The target was a cupin type-2 domain-containing protein.

Target sequence: MADFVIREWRLDPFPGDQAPLHVHHRGDEAFYVLDGLLDVQDGTTRHRLEPGSLHVVTAGSPHTFATVGDTGARILVIMSPEVDALVAALHSGESSDLASVWEQHHSSLA

Starting antibody Fv, with each chain numbered sequentially: VH: QVQLQESGPGLVKPSETLSLTCTVSGFSMVGSPWHWVRQAPGKGLEWLGVIQSFGLTHYNTPFTSRLTISVDTSKNQFSLKLSSVTAADTAVYYCARLWGTYLAHWGQGTLVTVSS VL: EIVLTQSPDFQSVTPKEKVTITCRASQSIGKNLHWYQQKPDQSPKLLIKHASTLVSGIPSRFSGSGSGTDFTLTINSLEAEDAATYYCQQLDDNTPTFGQGTKLEIK

Predicted complex (target, then binder):
Amino acid sequence: MADFVIREWRLDPFPGDQAPLHVHHRGDEAFYVLDGLLDVQDGTTRHRLEPGSLHVVTAGSPHTFATVGDTGARILVIMSPEVDALVAALHSGESSDLASVWEQHHSSLA
Amino acid sequence: QVQLQESGPGLVKPSETLSLTCTVSGFSMVGSPWHWVRQAPGKGLEWLGVIQSFGLTHYNTPFTSRLTISVDTSKNQFSLKLSSVTAADTAVYYCARLWGTYLAHWGQGTLVTVSS
Amino acid sequence: EIVLTQSPDFQSVTPKEKVTITCRASQSIGKNLHWYQQKPDQSPKLLIKHASTLVSGIPSRFSGSGSGTDFTLTINSLEAEDAATYYCQQLDDNTPTFGQGTKLEIK
């Protein structure tokens, strides 16, 4: 059984956060920048990641992320199978109760 | 090389649900904000809502009780459902992709007529 | 909430003339104002981004200017194919908002 899922995401430039501020209660999540710039908010600190930079958000830490400037970012996201399943559920459009989707994957909105 | 194409019924009866799909080709939808915009005949552009690739939605205030936007990244599609339609919902419906602060890519539009 | 007001609503124009269209924002938006052209039965087409940056492939007779609250789209030496409706747009709290449109017709 794999302990990690690794996904490559291409994030378009966008002036707001890509996700709501949230917490994963089980498992760490890591961000690695391949191209562009990414801001990762971890707790109350925002970390600006350049290509080749890595940041790990530990379980229980409120976090979000955003692209910087007009170029967007290409990133690797390293996460637990449970967090990957949450992302898939959020992308399916099947649930009208988004709060329960987060809770079913041991995650919560901050 | 990004192409967007709206599809769905051109005629919807009053009080029913308008349902449209936008198919995205040449590009993966993950990480992009996807928008619906409409235009009533002879009128201006009216923004309806957005879905980000991580499921976060934001709807124009008049539509919050009637509008659902969803995404299915495995099919490279996102969809619009507008419930309880009236003749005022007759419009050309466009899907679009935001880049920074401007809508960079638009579908060709599909006319939906609400009539008995 | 930011409202964009275009002027004029309609203008009948002669080919080769210079045309100006204005867009006024209800509060300052810096240079985050974009212009679209929409021809009959077509989707909108981006012309100018960030007030003054011409999009690749758009004829050089189009130009934009302004910042803050007052913005102008200019067509130098109008051509018949420029008959269309023009919209300004900005993004307020992740919500695109549009001006009401300016329709140009050829005399």

All structures and changes in binding described here were predicted by computer, and none was measured in an experiment.

The first trial made VH S32Y+L98M in the starting design, which served as the reference until a variant outranked it. Computed binding went down sharply. In the reference, VH S32 hydrogen-bonded to target D12, and VH L98 lay against target F14. The variant could not be placed on the target with confidence, so there were no reliable new contacts to explain the loss or divide it between the mutations.

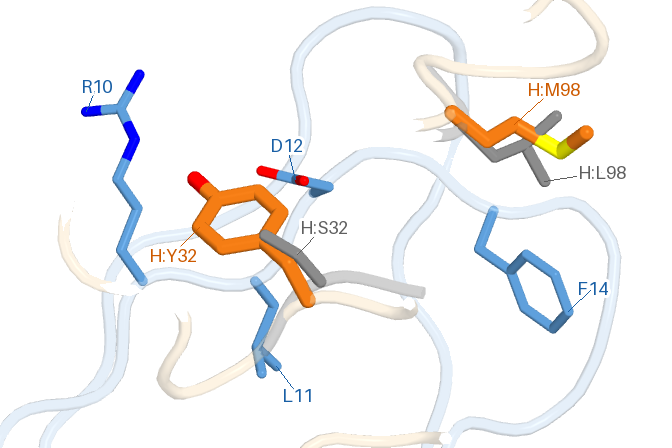
VH S32Y+L98M superimposed on the reference pose near target R10, L11, D12 and F14, with old side chains gray, new ones orange and target residues blue. Only one of the repeated predictions is pictured each time, with dashes for its possible hydrogen bonds; only those that persist from model to model count as bonds in the text.

With VH P33V+W99K in trial 2, computed binding went down. Valine kept the proline's contact with target F14, but lysine found no stable partner where tryptophan had rested on target D12 and P13. A flexible, charged chain may have been a poor substitute for that broad ring, although the pairing left the cause open.

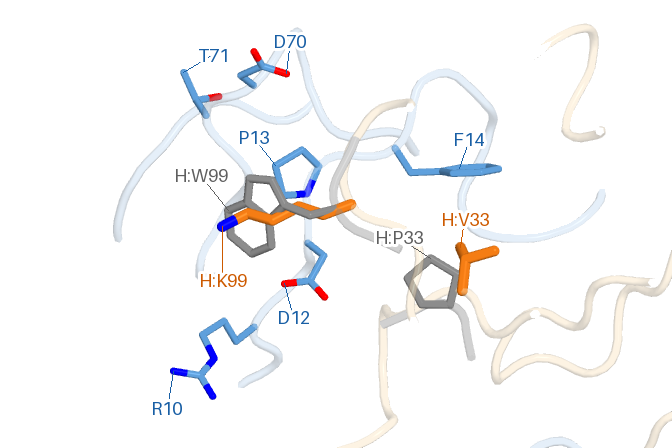
VH P33V+W99K with target R10, D12, P13, F14, D70 and T71.

Trial 3 introduced VH V30I+L56F, and computed binding went up. Isoleucine at VH 30 touched target W9 and H91, just as valine had. The visible change was in CDR-H2, where leucine had only grazed target P20 and phenylalanine lay against target P20, L98 and W102. A larger hydrophobic side chain plausibly reached this nonpolar patch better, though neither mutation was tested alone. Both were carried into the new reference.

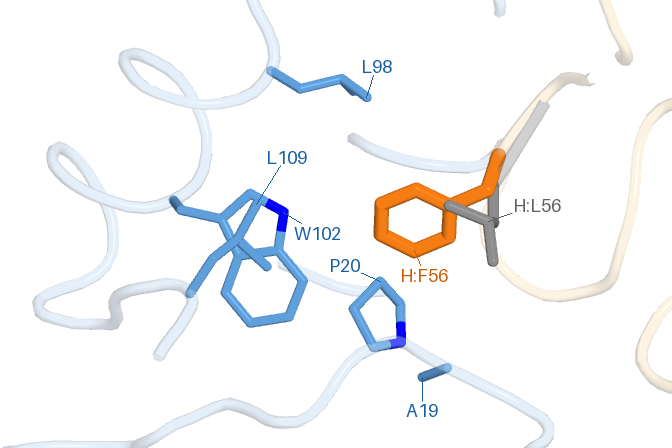
VH L56F with target A19, P20, L98, W102 and L109.

VH S32R+W99Y, in trial 4, sent computed binding down. Arginine replaced the serine's hydrogen bond to target D12 with a salt bridge and also bonded to the backbone of target R10. Tyrosine preserved the tryptophan's contacts with target D12 and P13. These contacts did not explain the decline, a reminder that a richer-looking interface can still rank lower.

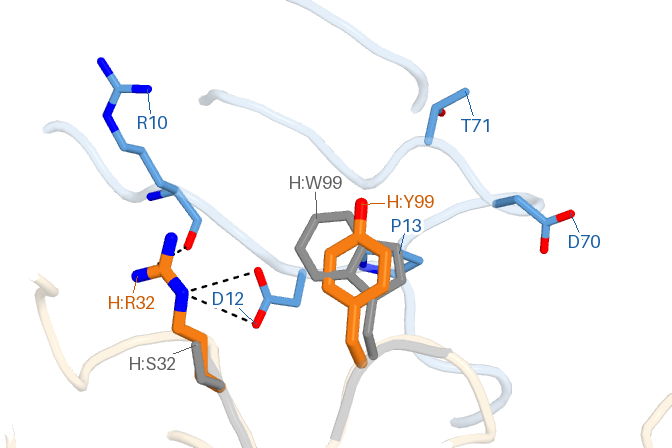
VH S32R+W99Y beside target R10, D12, P13, D70 and T71.

Trial 5 made the single mutation VL N94Y, which raised computed binding. Both side chains touched target F14 from CDR-L3, while VH P33 lost its contact with that residue in the variant. An aromatic ring probably made a better neighbor for phenylalanine than a small polar amide did. VL Y94 became part of the reference.

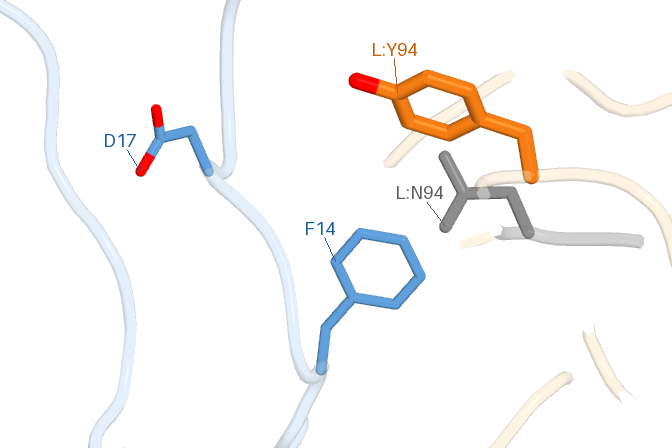
VL N94Y beside target F14 and D17.

After VH F54N in trial 6, computed binding fell steeply. The phenylalanine had nestled among target W9, L11, Q18 and F65, whereas the asparagine variant had no trustworthy placement. The old contacts suggested that a short polar side chain could not replace a ring in these largely hydrophobic surroundings.

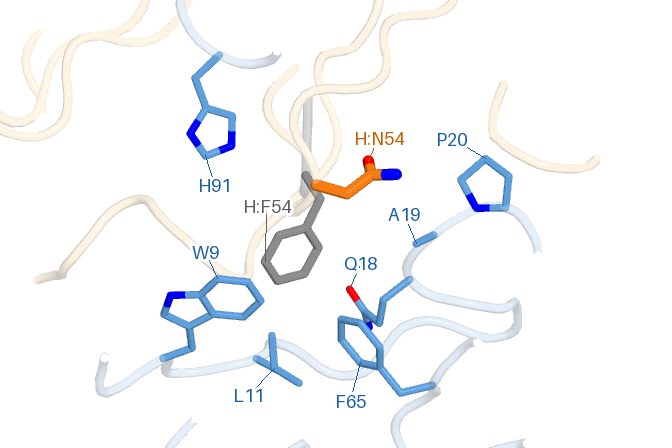
VH F54N with target W9, L11, Q18, A19, P20, F65 and H91.

Trial 7 changed the same position with VH F54L, and computed binding stayed about level. Leucine retained the contacts with target W9, Q18 and F65 but not L11, and VH I51 came to touch target H91. Hydrophobic bulk thus seemed to matter more here than aromaticity. With nothing gained, the reference kept phenylalanine.

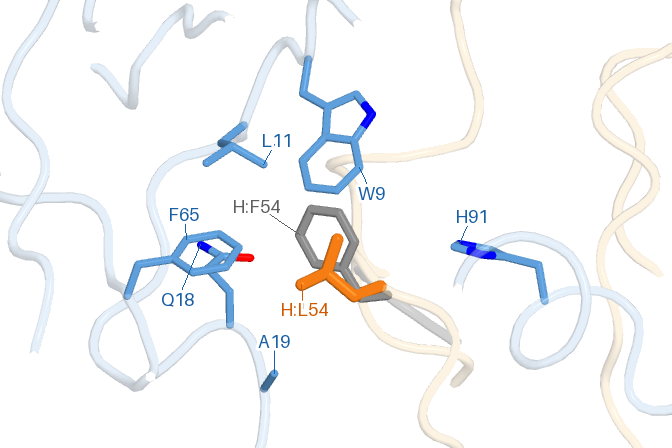
VH F54L among target W9, L11, Q18, A19, F65 and H91.

In trial 8, VH F56L+L98K drove computed binding far down. The antibody adopted a different pose. VH 56 left target A19, P20, L98 and W102 for W9, while VH 98 left target F14 to touch S92 and hydrogen-bond to the backbone of H91. Shrinking one hydrophobic side chain and charging another may have undone the original fit, and the new contacts did not make up for it.

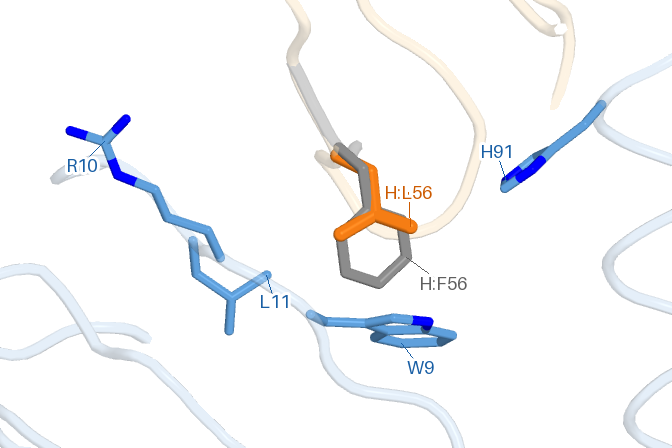
VH F56L, with the reference binder superimposed on the variant's pose, near target W9, R10, L11 and H91.

Trial 9 combined VH G31I+F56L, and computed binding dropped a long way. Isoleucine kept the glycine's backbone hydrogen bond to target D12, added another to R10 and leaned on W9 and L11. However, neighboring VH I30 lost target W9 and H91, and leucine at VH 56 held on to P20 alone. Either crowding in CDR-H1 or the missing ring could have been responsible.

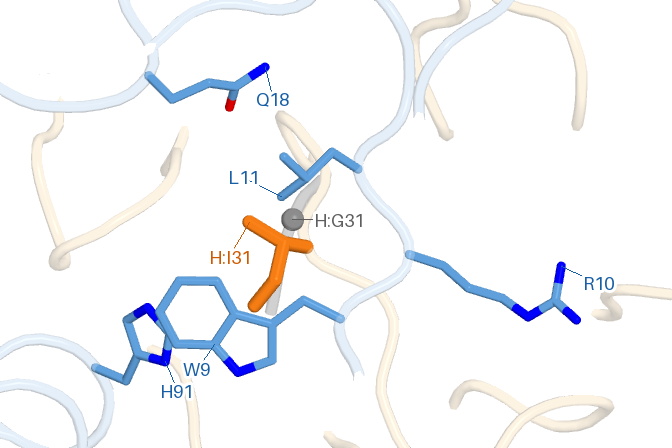
VH G31I with target W9, R10, L11, Q18 and H91.

VH F54H followed in trial 10, with a large fall in computed binding. Histidine touched only target A19, giving up the phenylalanine's contacts with W9, L11, Q18 and F65. Read alongside asparagine and leucine, this suggested that a ring was not enough if it was small and polar.

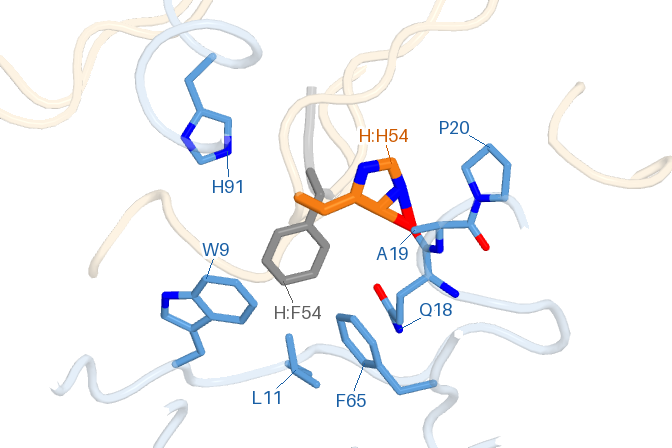
VH F54H near target W9, L11, Q18, A19, P20, F65 and H91.

When trial 11 made VH G55L+T101M, computed binding went down markedly. Glycine had merely brushed target L90 and H91, and leucine pressed against target L90 and L98. Nearby, however, VH F56 lost target W102 and VH I30 lost H91. In CDR-H3, methionine only skimmed target P15, on which threonine had rested. The leucine may have displaced its neighbors, but its effect could not be separated from the methionine's.

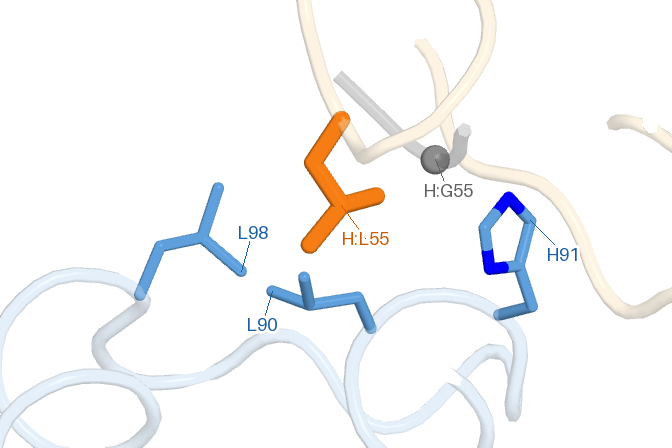
VH G55L beside target L90, H91 and L98.

Trial 12 paired VH I30L + VL L91I and left computed binding essentially unchanged. Leucine at VH 30 kept target W9 and H91 and added a hydrogen bond from its backbone to R10, while VL 91 lost its steady contact with target P15. Both swaps may have been harmless, or a gain and a loss may have cancelled. Neither was kept.

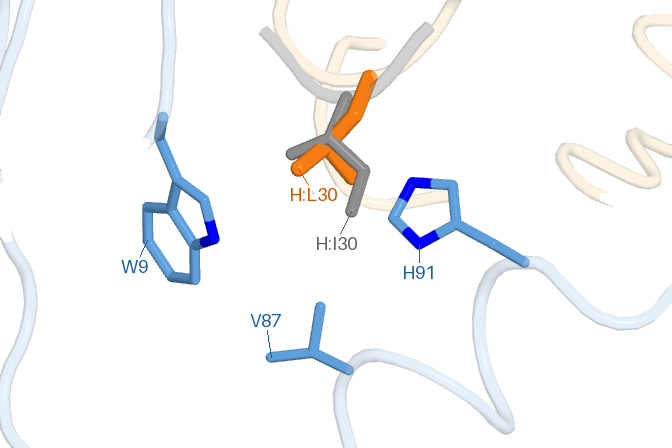
VH I30L with target W9, V87 and H91.

For VH I30N+S32Y in trial 13, computed binding was far lower. Asparagine still touched target W9 and bonded to the backbone of E8, but let go of H91. Tyrosine bonded to target H91 instead of the serine's partner D12, and VH G31 lost its backbone bond to D12 as well. The pair appeared to have pulled CDR-H1 away from that aspartate.

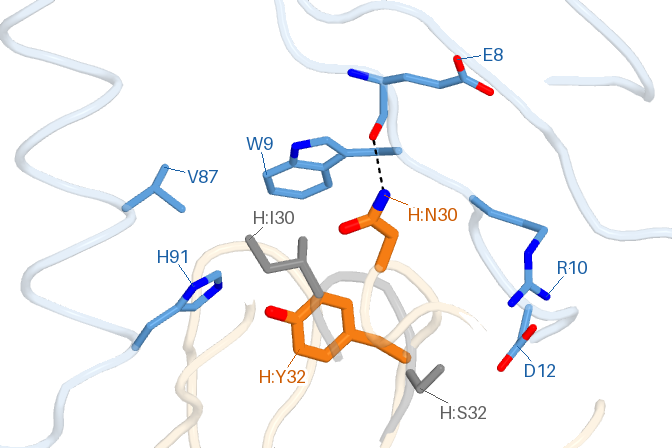
VH I30N+S32Y among target E8, W9, R10, D12, V87 and H91.

Trial 14 tested VH R97Q alone, and computed binding plunged. The arginine in CDR-H3 had formed a salt bridge with target D12, where glutamine offered only a neutral hydrogen bond. VH T101 also lost target P15. Since a polar contact survived, the positive charge was probably what mattered.

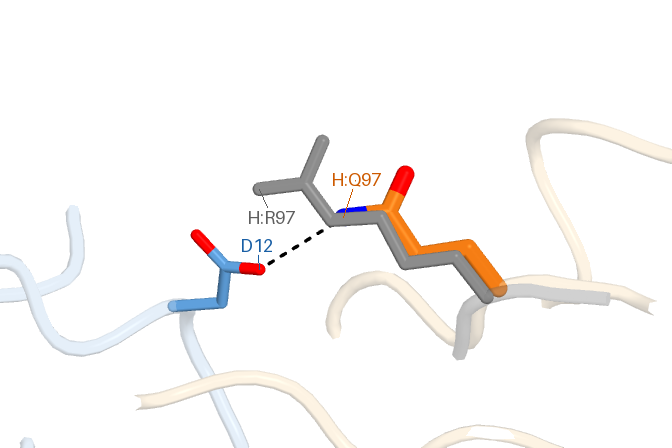
VH R97Q beside target D12.

In trial 15, VH S32V lowered computed binding. Valine still touched target D12 but had no hydroxyl with which to hydrogen-bond to it. This single mutation pointed to a preference for a small polar side chain beside the aspartate, consistent with the declines in the pairs containing bulky tyrosine or arginine at VH 32.

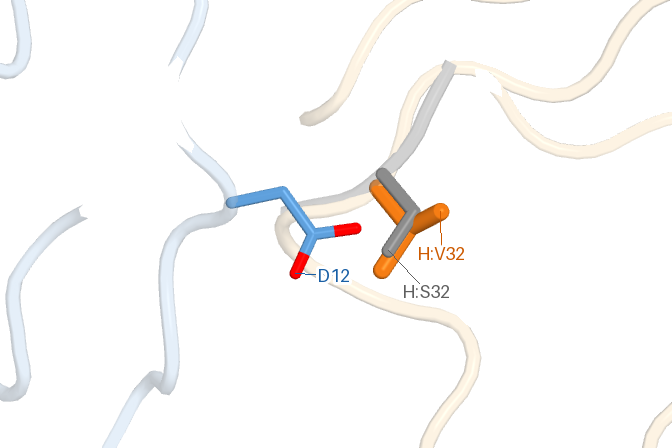
VH S32V next to target D12.

Trial 16 brought VH S28E+G55A, and computed binding went up strongly. VH S28 had lacked a stable partner, whereas glutamate hydrogen-bonded through its backbone to target R10. Its negative charge may have suited that arginine too, though no salt bridge appeared. Alanine settled against target L90, which glycine had hardly reached.

The surrounding CDR-H2 contacts also shifted. VH S53 exchanged its earlier hydrogen bonds for a backbone pairing with target Q18, and VH F54 left L11 to sit among target W9, A19, P20, H22, F65, V87, L90 and W102. A methyl group at VH 55 may have seated the loop where leucine had been too large, but neither mutation could be credited alone. Both entered the reference.

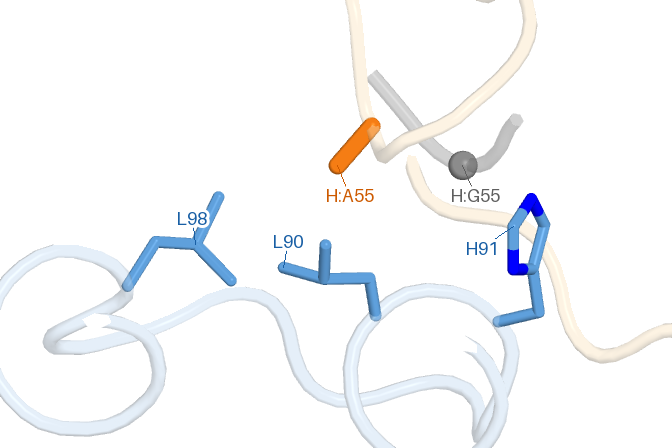
VH G55A beside target L90, H91 and L98.

With VH F54Y+W99M in trial 17, computed binding held about steady. Tyrosine kept the phenylalanine's contacts and added a hydrogen bond to target E29, while methionine only grazed target D12 and P13, which tryptophan had covered. VH 54 apparently tolerated a hydroxyl on an otherwise hydrophobic ring, though opposing effects could have been hidden in the pair. The reference did not change.

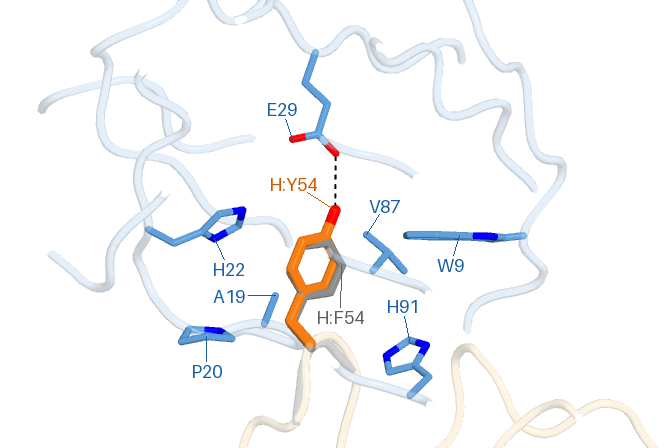
VH F54Y among target W9, A19, P20, H22, E29, V87 and H91.

Trial 18 made VH L98Y+W99V, which took computed binding down heavily. Tyrosine lost the leucine's contact with target F14 and scarcely reached D12. Valine kept only a faint touch on target P13, where tryptophan had met both D12 and P13. Since methionine had been tolerated at VH 99 with similarly weak contacts, the change at VH 98 was a plausible cause, but no trial isolated it.

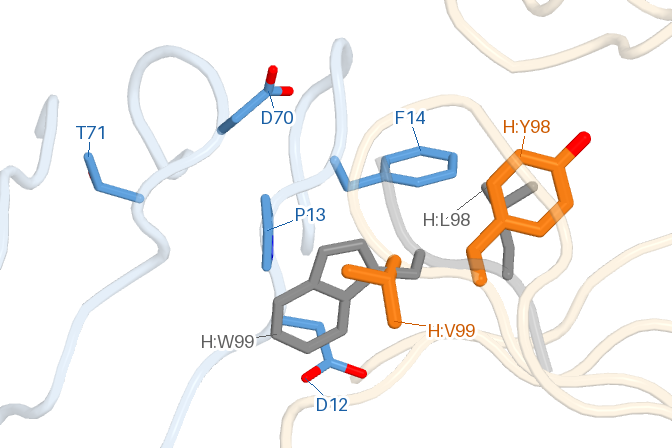
VH L98Y+W99V with target D12, P13, F14, D70 and T71.

The best design overall was the reference set in trial 16. It carried VH S28E+V30I+G55A+L56F and VL N94Y, its modelled interface was confident, and its computed binding was far above that of the start.

Final sequence: VH: QVQLQESGPGLVKPSETLSLTCTVSGFEMIGSPWHWVRQAPGKGLEWLGVIQSFAFTHYNTPFTSRLTISVDTSKNQFSLKLSSVTAADTAVYYCARLWGTYLAHWGQGTLVTVSS VL: EIVLTQSPDFQSVTPKEKVTITCRASQSIGKNLHWYQQKPDQSPKLLIKHASTLVSGIPSRFSGSGSGTDFTLTINSLEAEDAATYYCQQLDDYTPTFGQGTKLEIK

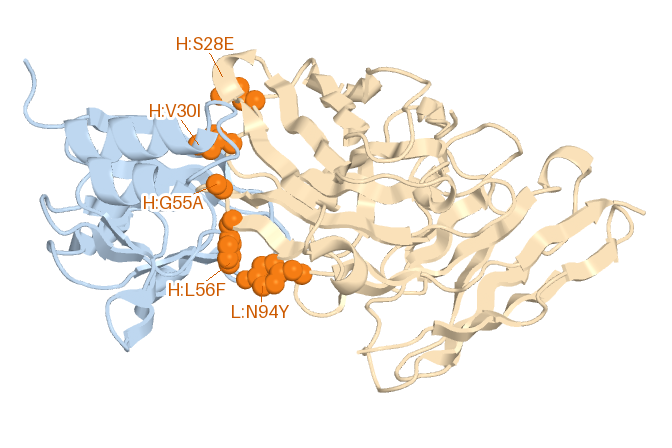
The whole final complex, with the target pale blue, the binder pale orange and the side chains that differ from the start as orange spheres.

Against this target, the predictions favored a hydrophobic CDR-H2. VH 54 needed a substantial, mostly nonpolar side chain facing target W9 and F65, with leucine comparable to phenylalanine and tyrosine tolerated in a pair. Alanine at VH 55 against target L90 and phenylalanine at VH 56 over A19 and P20 were favored, although each was only tested alongside another mutation.

Around target D12, the predictions favored precise polar contacts: a positive charge from VH R97, a small hydroxyl from VH S32 and a backbone bond from VH G31. Next to them, the best design placed VH E28 by target R10 and an aliphatic residue at VH 30 against W9 and H91. Target F14 was best served by the hydrophobic surfaces of VH L98 and VL Y94.

The predictions argued against asparagine or histidine at VH 54, removing the charge at VH 97 and replacing the serine at VH 32. On the weaker evidence of paired mutations, they also disfavored bulky side chains at VH 31 or 55, a return to leucine at VH 56 and replacing VH L98.